# Shaping an antibody Fv against a LytTR-type domain

An aspartate on a C-terminal helix stood out at this site, met by an arginine, a valine and a tyrosine of the starting antibody. It belongs to the target, an HTH LytTR-type domain-containing protein from Lachnospiraceae.

Target sequence: MGQVTLTFVEGEAALEPDEILYIETCRHKNIFHTKERTYSIYRKMDEIEALMEGMEFLRCHQSFLVNMRYIRKISSYVMTLTTGQELSVPKARYREVKRRYAEYLERDKR

Starting Fv: VH: QVQLVQSGAEVKKPGASVKVSCKASGYTFTDHKIHWVRQAPGQGLEWMGYISPSSGSTKYNEKFRGKATMTSDTSASTAYMELSSLRSDDTAVYYCARLRVGRWSFGYWGQGTTVTVSS VL: DIVMTQSPSTLSASVGDRVTITCKASQDVGFQLAWYQQKPGKAPKLLISDVDDLESGVPSRFSGSGSGTEFTLTISSLQPDDFATYFCQQSGGTSATFGQGTKLEIK

The two are predicted to dock like this:
Amino acid sequence: MGQVTLTFVEGEAALEPDEILYIETCRHKNIFHTKERTYSIYRKMDEIEALMEGMEFLRCHQSFLVNMRYIRKISSYVMTLTTGQELSVPKARYREVKRRYAEYLERDKR
Amino acid sequence: QVQLVQSGAEVKKPGASVKVSCKASGYTFTDHKIHWVRQAPGQGLEWMGYISPSSGSTKYNEKFRGKATMTSDTSASTAYMELSSLRSDDTAVYYCARLRVGRWSFGYWGQGTTVTVSS
Amino acid sequence: DIVMTQSPSTLSASVGDRVTITCKASQDVGFQLAWYQQKPGKAPKLLISDVDDLESGVPSRFSGSGSGTEFTLTISSLQPDDFATYFCQQSGGTSATFGQGTKLEIK
């Protein structure tokens, strides 16, 4: 699992997958939230999701792509992040989102 | 099952160096960082840094920059930490550790390697 | 640089007591808090992740609570096996910080 290198509005950056908390759609751009700062990019969320495939990211909402390493729990249509943030999970996605997160957690328990 | 097995105890003189090994098994070595944690006698735990075996990238606690060098050998599923220019206050137990999947907590620990630095 | 401060540094208690250990962060860390138990000559053992998520095999008498900057570890009814040193730990991704430890001794 390698670094993600992209050209952001802020400049070119190479990010380790575990540095990215979540990615959020804002107007016509997507914002990469990292621990130190944010980065903005004009690529579509579906394209970003495809780029992050295999890096343990989960699309919980049309506007959110979340790093599963930062999920604390998923309950009552709400995803709580380890930072304390809460993101809504639409009813249509809820069962699949819970299933994907449960599968991710099972890797150590075998 | 995940297991981290460390090299044996070392006794060194001031000014020498030491290289501690941490052999991983029970998982894909390149999928997870190896962290190093120090515990001086009668003291608490101090995070020293990590190595990412997949990229070779490292991050060091600033306190240990220049003192510790972390490397790995993916063919041997082994991480290493070398301590240079040893002083008596480098006497400690050194642990390797790995995070649990889905958590930011160390679920897996090596048994520890005691390094004693004495004149 | 996040500083984790535990209190008390040493705690004397009897079997059956309810004990509480506190950990305070120098800044808001959300739920990014774990607890460890360590016995002499042994590696630390993870007890609790994400403030209150017990590791498999940890007795239910252990519990955690808190958020943001203040967190507690509670042992509801102290057992002989629980005399050890306890550490809190914060990690939000790429680094970790431990509290200085709390030694729990038999009275």
């Amino acid at each position: 699992m390698g670094q993600v290198t992209l050209t952001f509005v802020e400049g070119e950056a190479a990010l380790e997958p575990d540095e990215i908390l979540y990615i959020e759609t804002c107007r016509h751009k997507n914002i990469f939230h990292t621990k130190e700062r944010t980065y903005s990019i004009y690529r579509k969320m579906d394209e970003i999701e495809a780029l992050m495939e295999g890096m343990e990211f989960l699309r919980c909402h049309q506007s959110f792509l979340v790093n599963m390493r930062y999920i604390r729990k998923i309950s009552s249509y709400v995803m709580t992040l380890t930072t304390g943030q809460e993101l809504s999970v639409p009813k249509a996605r809820y069962r699949e989102v819970k299933r994907r997160y449960a599968e991710y957690l099972e890797r150590d328990k075998r | 099952q995940v297991q981290l097995v460390q090299s044996g105890a070392e006794v060194k003189k001031p000014g020498a160096s030491v290289k501690v090994s941490c052999k991983a098994s029970g998982y894909t070595f390149t999928d997870h960082k190896i962290h190093w944690v120090r515990q001086a006698p009668g003291q608490g735990l101090e995070w020293m840094g990590y190595i990412s075996p997949s990229s070779g990238s490292t991050k060091y606690n600033e306190k240990f920059r220049g003192k510790a060098t972390m490397t790995s050998d993916t063919s041997a599923s082994t991480a290493y930490m070398e301590l240079s220019s040893l002083r008596s206050d480098d006497t400690a137990v050194y642990y390797c550790a790995r995070l649990r999947v889905g958590r930011w907590s160390f679920g897996y620990w090596g048994q520890g390697t005691t390094v004693t630095v004495s004149s | 640089d996040i500083v984790m401060t535990q209190s008390p540094s040493t705690l004397s208690a009897s079997v059956g007591d309810r004990v509480t250990i506190t950990c305070k962060a120098s800044q808001d860390v959300g739920f990014q808090l774990a607890w460890y138990q360590q016995k002499p000559g042994k590696a630390p053992k993870l007890l609790i992740s994400d403030v209150d998520d017990l590791e498999s095999g940890v007795p239910s008498r252990f519990s955690g609570s808190g958020s943001g900057t203040e967190f507690t570890l509670t042992i509801s009814s102290l057992q002989p096996d629980d005399f050890a040193t306890y550490f809190c730990q914060q990690s939000g991704g790429t680094s970790a910080t431990f509290g200085q430890g709390t030694k729990l001794e038999i009275k």

All structures, and the effect of every substitution, were predicted by computer rather than measured. Numbering is sequential along each chain. Antibody residues are marked HC (heavy chain) or LC (light chain), and unmarked residues are the target's.

Initially, CDR-H3 lay against Tyr101, Tyr104 and that aspartate, Asp108, and reached across to Arg69 and Tyr70. CDR-H2 met Met1 and Glu16, while the light chain covered Arg72 and Thr82.

## 1. HC Gly102Ile/LC Phe31Gln

HC Gly102 hydrogen-bonded to Tyr104 through its backbone, while LC Phe31 rested against Arg72 and Gly84 and shared a backbone hydrogen bond with Thr82. Replacing both was predicted to diminish binding. The mutant could not be placed reliably, and the two effects could not be separated.

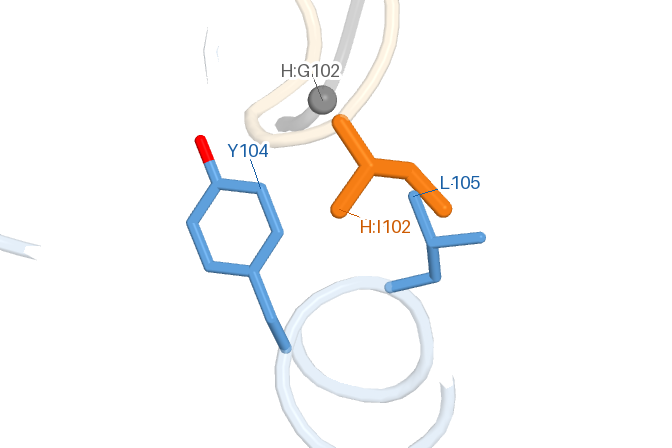
HC Gly102Ile overlaid on the parent pose near Tyr104 and Leu105, with the old residue gray, the new one orange and the target blue. These views use one predicted model apiece and draw its polar contacts as dashes; a bond that most other predictions lack is treated as absent in the text.

## 2. LC Phe31His/Gly92Met

Here histidine took the position beside Arg72, and methionine replaced LC Gly92, whose backbone bonded to Tyr70. Predicted binding diminished, with no dependable pose. A more polar ring or crowding in CDR-L3 could have been responsible.

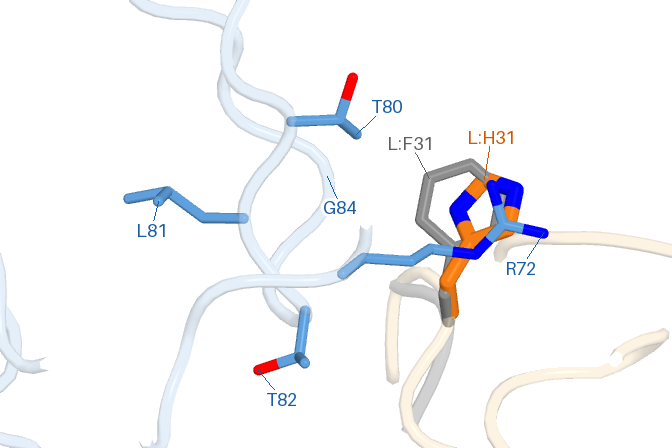
LC Phe31His overlaid on the parent pose beside Arg72, Thr82 and Gly84.

## 3. HC Ser55Val/Ser57Ile/Tyr108Phe

HC Ser55 grazed Glu16, HC Ser57 hydrogen-bonded to it, and HC Tyr108 both packed against and bonded to Asp108. Removing all three hydroxyls was predicted to boost binding, and this mutant became the parent sequence. HC Val55 now rested on Gly2, HC Ile57 on Gln3 and HC Phe108 on Asp108, while HC Tyr50 picked up a bond to Glu16. Added packing may have helped, though no single substitution could be credited.

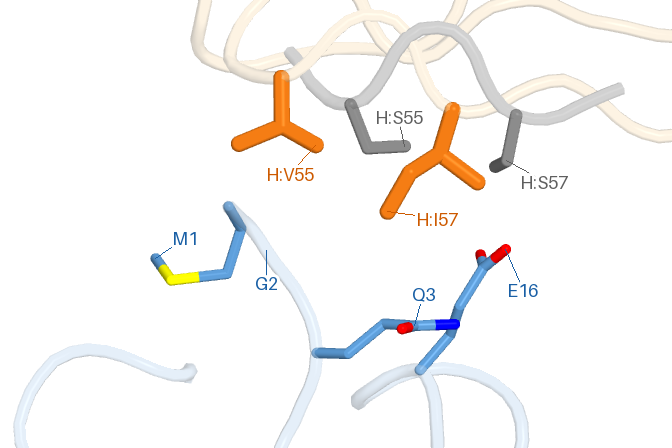
HC Ser55Val/Ser57Ile with Met1, Gly2, Gln3 and Glu16.

## 4. HC Ile57Lys

Lysine replaced the isoleucine lying against Gln3. Predicted binding diminished sharply, and no convincing complex formed. Nearby Glu16 might have seemed a natural partner, but the position apparently could not accommodate a long, charged side chain.

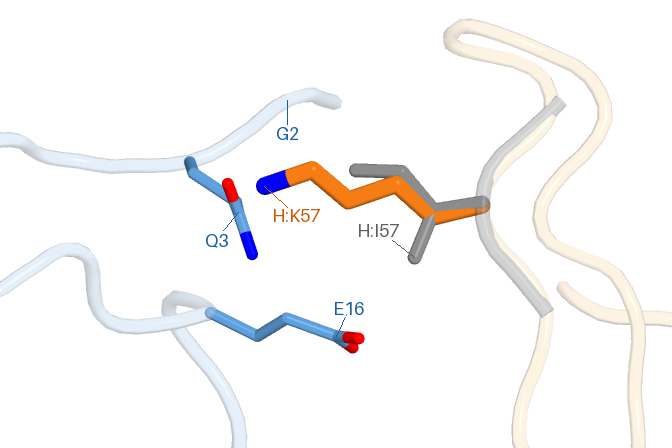
HC Ile57Lys overlaid on the parent pose near Gly2, Gln3 and Glu16.

## 5. LC Phe31Ser

This lone substitution removed the ring covering Arg72 and Gly84. It was predicted to diminish binding greatly, leaving the pose uncertain. Serine has the same backbone groups to offer Thr82, so lost side-chain packing was the likelier cause.

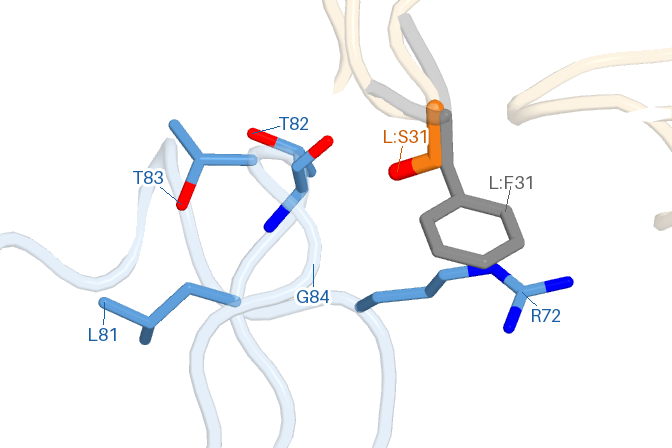
LC Phe31Ser overlaid on the parent pose among Arg72, Thr82 and Gly84.

## 6. HC Ser52Asn

HC Ser52 only brushed Met1. Asparagine there was predicted to boost binding and was carried forward. It hydrogen-bonded to Glu16 and the Met1 backbone, probably because its amide reached farther than the hydroxyl. Packing also increased at Met1, Glu16 and Arg107, although HC Trp104 lost its contact with Asp18.

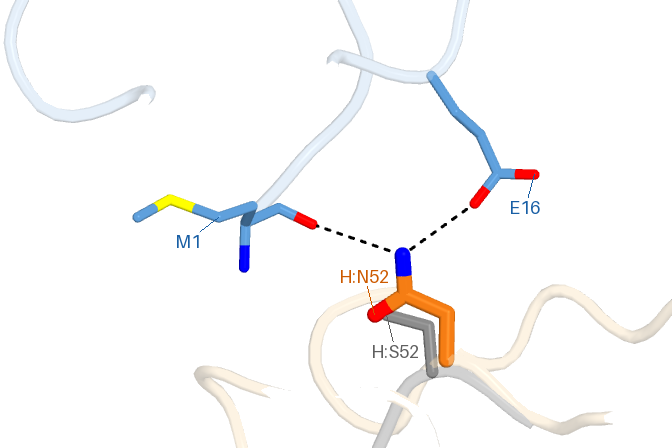
HC Ser52Asn with Met1 and Glu16.

## 7. HC Thr30Phe/Lys33His/Asn52Arg

HC Thr30 skimmed Met1, HC Lys33 formed salt bridges with Glu16 and Asp18, and HC Asn52 linked Met1 and Glu16. Changing all three greatly diminished predicted binding. Without a trustworthy pose, lost charge pairing and excess bulk both remained plausible explanations.

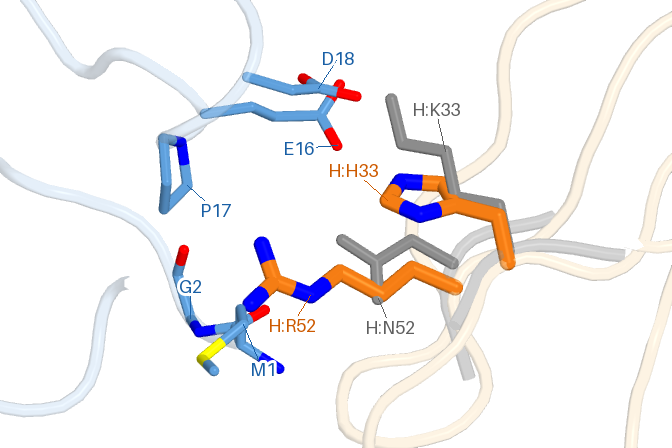
HC Lys33His/Asn52Arg overlaid on the parent pose near Met1, Glu16 and Asp18.

## 8. HC Ile57Ser

HC Ile57, now lying against Gln3 and Glu16, reverted to serine. Predicted binding was essentially unchanged, and the parent sequence kept isoleucine. Serine regained its hydrogen bond to Glu16 while HC Asn52 lost its bond to Met1, suggesting a roughly even trade.

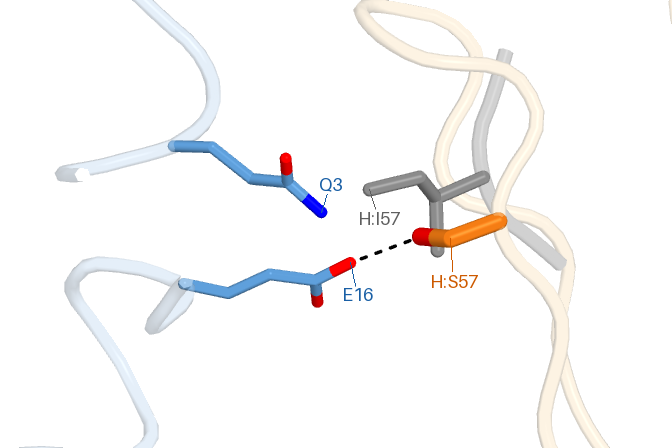
HC Ile57Ser with Gln3 and Glu16.

## 9. HC Lys33Asp/Val101Arg/LC Gly30Glu

HC Lys33 paired with Glu16 and Asp18, HC Val101 nestled among Tyr104, Arg107 and Asp108, and LC Gly30 grazed Thr82 and Thr83. The triple substitution was predicted to diminish binding severely, and gave no reliable pose. Repulsion was a reasonable guess, since aspartate would face two carboxylates and arginine would approach Arg107.

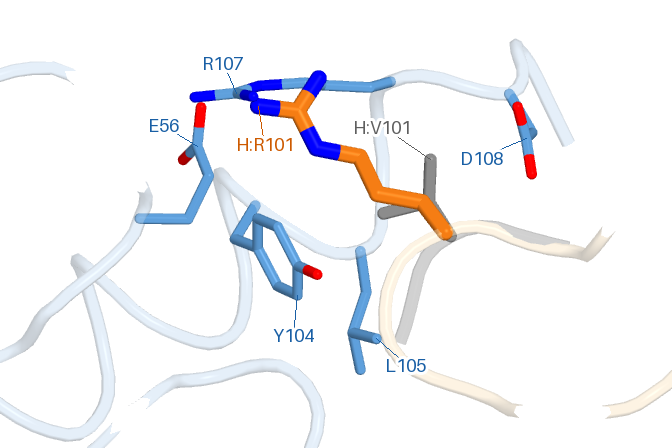
HC Val101Arg overlaid on the parent pose near Tyr104, Arg107 and Asp108.

## 10. HC Ser54Met/Arg103Gly/LC Phe31Met

HC Ser54 bonded to the Met1 backbone and HC Arg103 to Tyr101, while LC Phe31 covered Arg72 and Gly84. Predicted binding was much diminished in this mutant, whose placement was uncertain. It gave up two hydrogen-bonding side chains and a ring, any of which might have mattered.

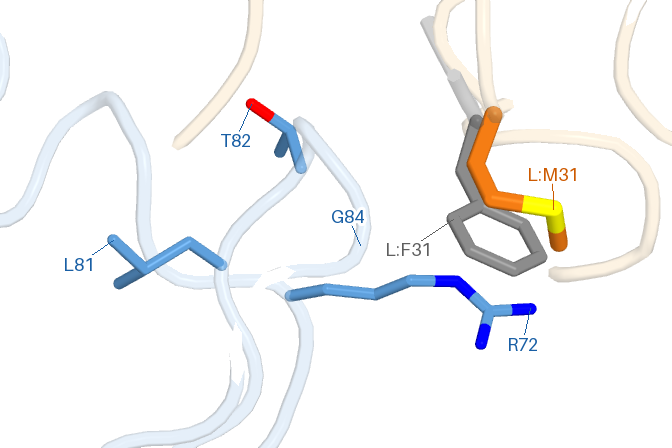
LC Phe31Met overlaid on the parent pose beside Arg72, Thr82 and Gly84.

## 11. HC Val55Ser/LC Ala96Met

HC Val55 leaned on Gly2, whereas LC Ala96 had no consistent target contact. The pair of substitutions was predicted to boost binding and entered the parent sequence. HC Ser55 scarcely reached Gly2, and LC Met96 stayed off the target, but the LC Ser91 backbone bonded to Lys35, LC Thr94 met Glu36, and HC Trp104 regained Asp18. HC Asn52 lost its Glu16 bond, and HC Ser54 its packing on Met1. Methionine may have repositioned CDR-L3 from within, although it was never tested alone.

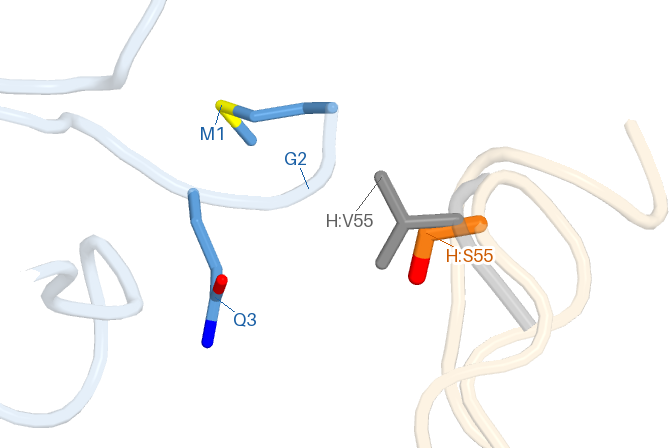
HC Val55Ser with Met1, Gly2 and Gln3.

## 12. HC His32Asp/LC Gly30Leu

HC His32 made no lasting target contact, and LC Gly30 sat at the fringe of Thr82 and Thr83. Their replacement was predicted to diminish binding steeply. New contacts nevertheless appeared, including a salt bridge from HC Asp32 to Arg107 and packing of LC Leu30 on Thr83. LC Phe31 lost its backbone bond to Thr82, which perhaps outweighed them.

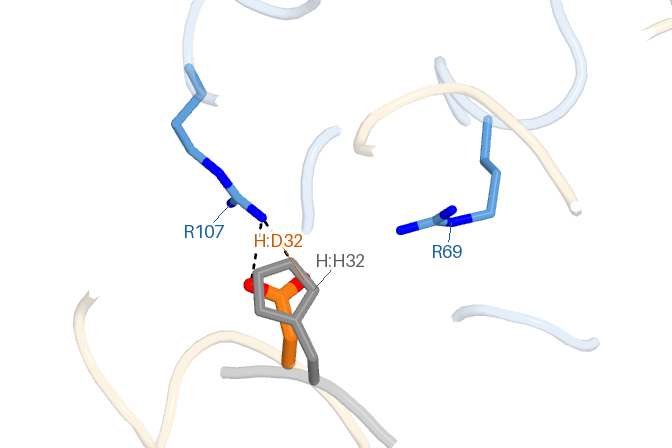
HC His32Asp with Arg69 and Arg107.

## 13. HC Phe108Ile

Isoleucine replaced the ring resting against Asp108, and predicted binding diminished greatly. The new side chain had no stable target contact. Since both tyrosine and phenylalanine had reached Asp108, aromatic length and shape seemed to count for more than hydrophobicity.

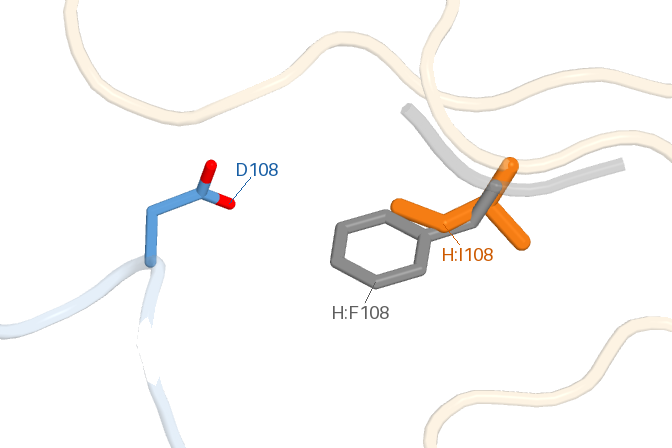
HC Phe108Ile with Asp108.

## 14. HC Val101Ile/LC Gly30Leu

This mutant enlarged the valine against Tyr104, Arg107 and Asp108, and the glycine bordering Thr82 and Thr83. Predicted binding was strongly diminished. Both positions kept their contacts, but the pose shifted and LC Phe31 lost Gly84 and its backbone bond to Thr82. That bond disappeared in both mutants carrying LC Gly30Leu, casting suspicion on the leucine without isolating it.

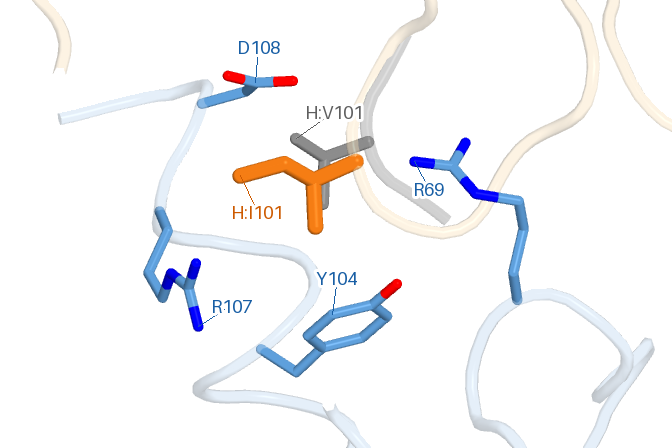
HC Val101Ile with Arg69, Tyr104, Arg107 and Asp108.

## 15. HC Trp104Ile

HC Trp104 spanned Asp18, Arg69 and Tyr70 and hydrogen-bonded to the Arg69 backbone. Isoleucine was predicted to diminish binding. It touched only Tyr70 and Thr82, and a backbone bond from LC Gly93 to Lys35 vanished. Presumably it could replace neither the indole's breadth nor its hydrogen-bond donor.

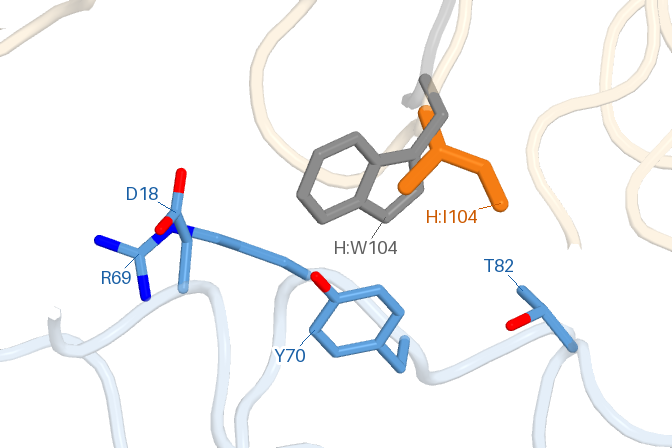
HC Trp104Ile with Asp18, Arg69, Tyr70 and Thr82.

## 16. HC Leu99Arg/Trp104Tyr/LC Val29Ser

The same tryptophan changed along with HC Leu99, which grazed Asp108, and LC Val29, which brushed Thr82. Together the substitutions were predicted to diminish binding greatly. The Fv adopted a different pose, with HC Arg99 bonding to the backbones of Leu105 and Arg110, HC Tyr104 against Leu105, and LC Ser29 off the target. These contacts apparently compensated poorly for the original arrangement.

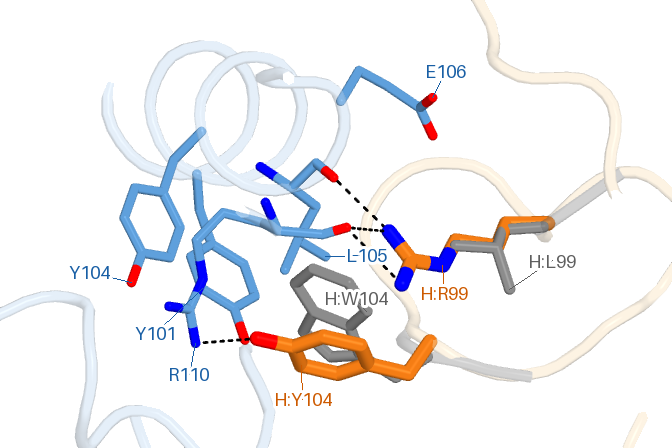
HC Leu99Arg/Trp104Tyr near the target's Tyr101, Tyr104, Leu105 and Arg110, with the parent overlaid on the new pose.

## The best design and what the target favored

Mutant 11 was the best overall, differing from the start by HC Ser52Asn/Ser57Ile/Tyr108Phe and LC Ala96Met. Its predicted binding was greatly boosted over the starting Fv, with moderate confidence in the modelled interface.

Final Fv: VH: QVQLVQSGAEVKKPGASVKVSCKASGYTFTDHKIHWVRQAPGQGLEWMGYINPSSGITKYNEKFRGKATMTSDTSASTAYMELSSLRSDDTAVYYCARLRVGRWSFGFWGQGTTVTVSS VL: DIVMTQSPSTLSASVGDRVTITCKASQDVGFQLAWYQQKPGKAPKLLISDVDDLESGVPSRFSGSGSGTEFTLTISSLQPDDFATYFCQQSGGTSMTFGQGTKLEIK

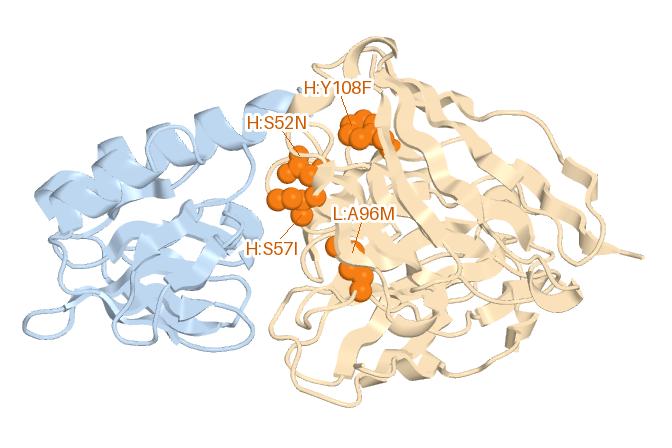
The final complex, with the target pale blue, the Fv pale orange and side chains differing from the start as orange spheres.

The predictions favored aromatic side chains at three positions: LC Phe31 over Arg72 and Gly84, HC Trp104 across Asp18, Arg69 and Tyr70, and HC Phe108 against Asp108. Around them, the best model retained compact HC Val101 on the helix and complementary charges: HC Lys33 with Glu16 and Asp18, HC Arg98 with Asp108, and LC Asp52 with Arg72. None of these supporting residues was tested alone.

In CDR-H2, the predictions preferred asparagine to serine at HC 52 and accepted isoleucine or serine, but not lysine, at HC 57. They argued against removing any of the three rings and, less directly, against losing the positive charge at HC 33 or adding bulk at LC 30, beside the backbone bond to Thr82.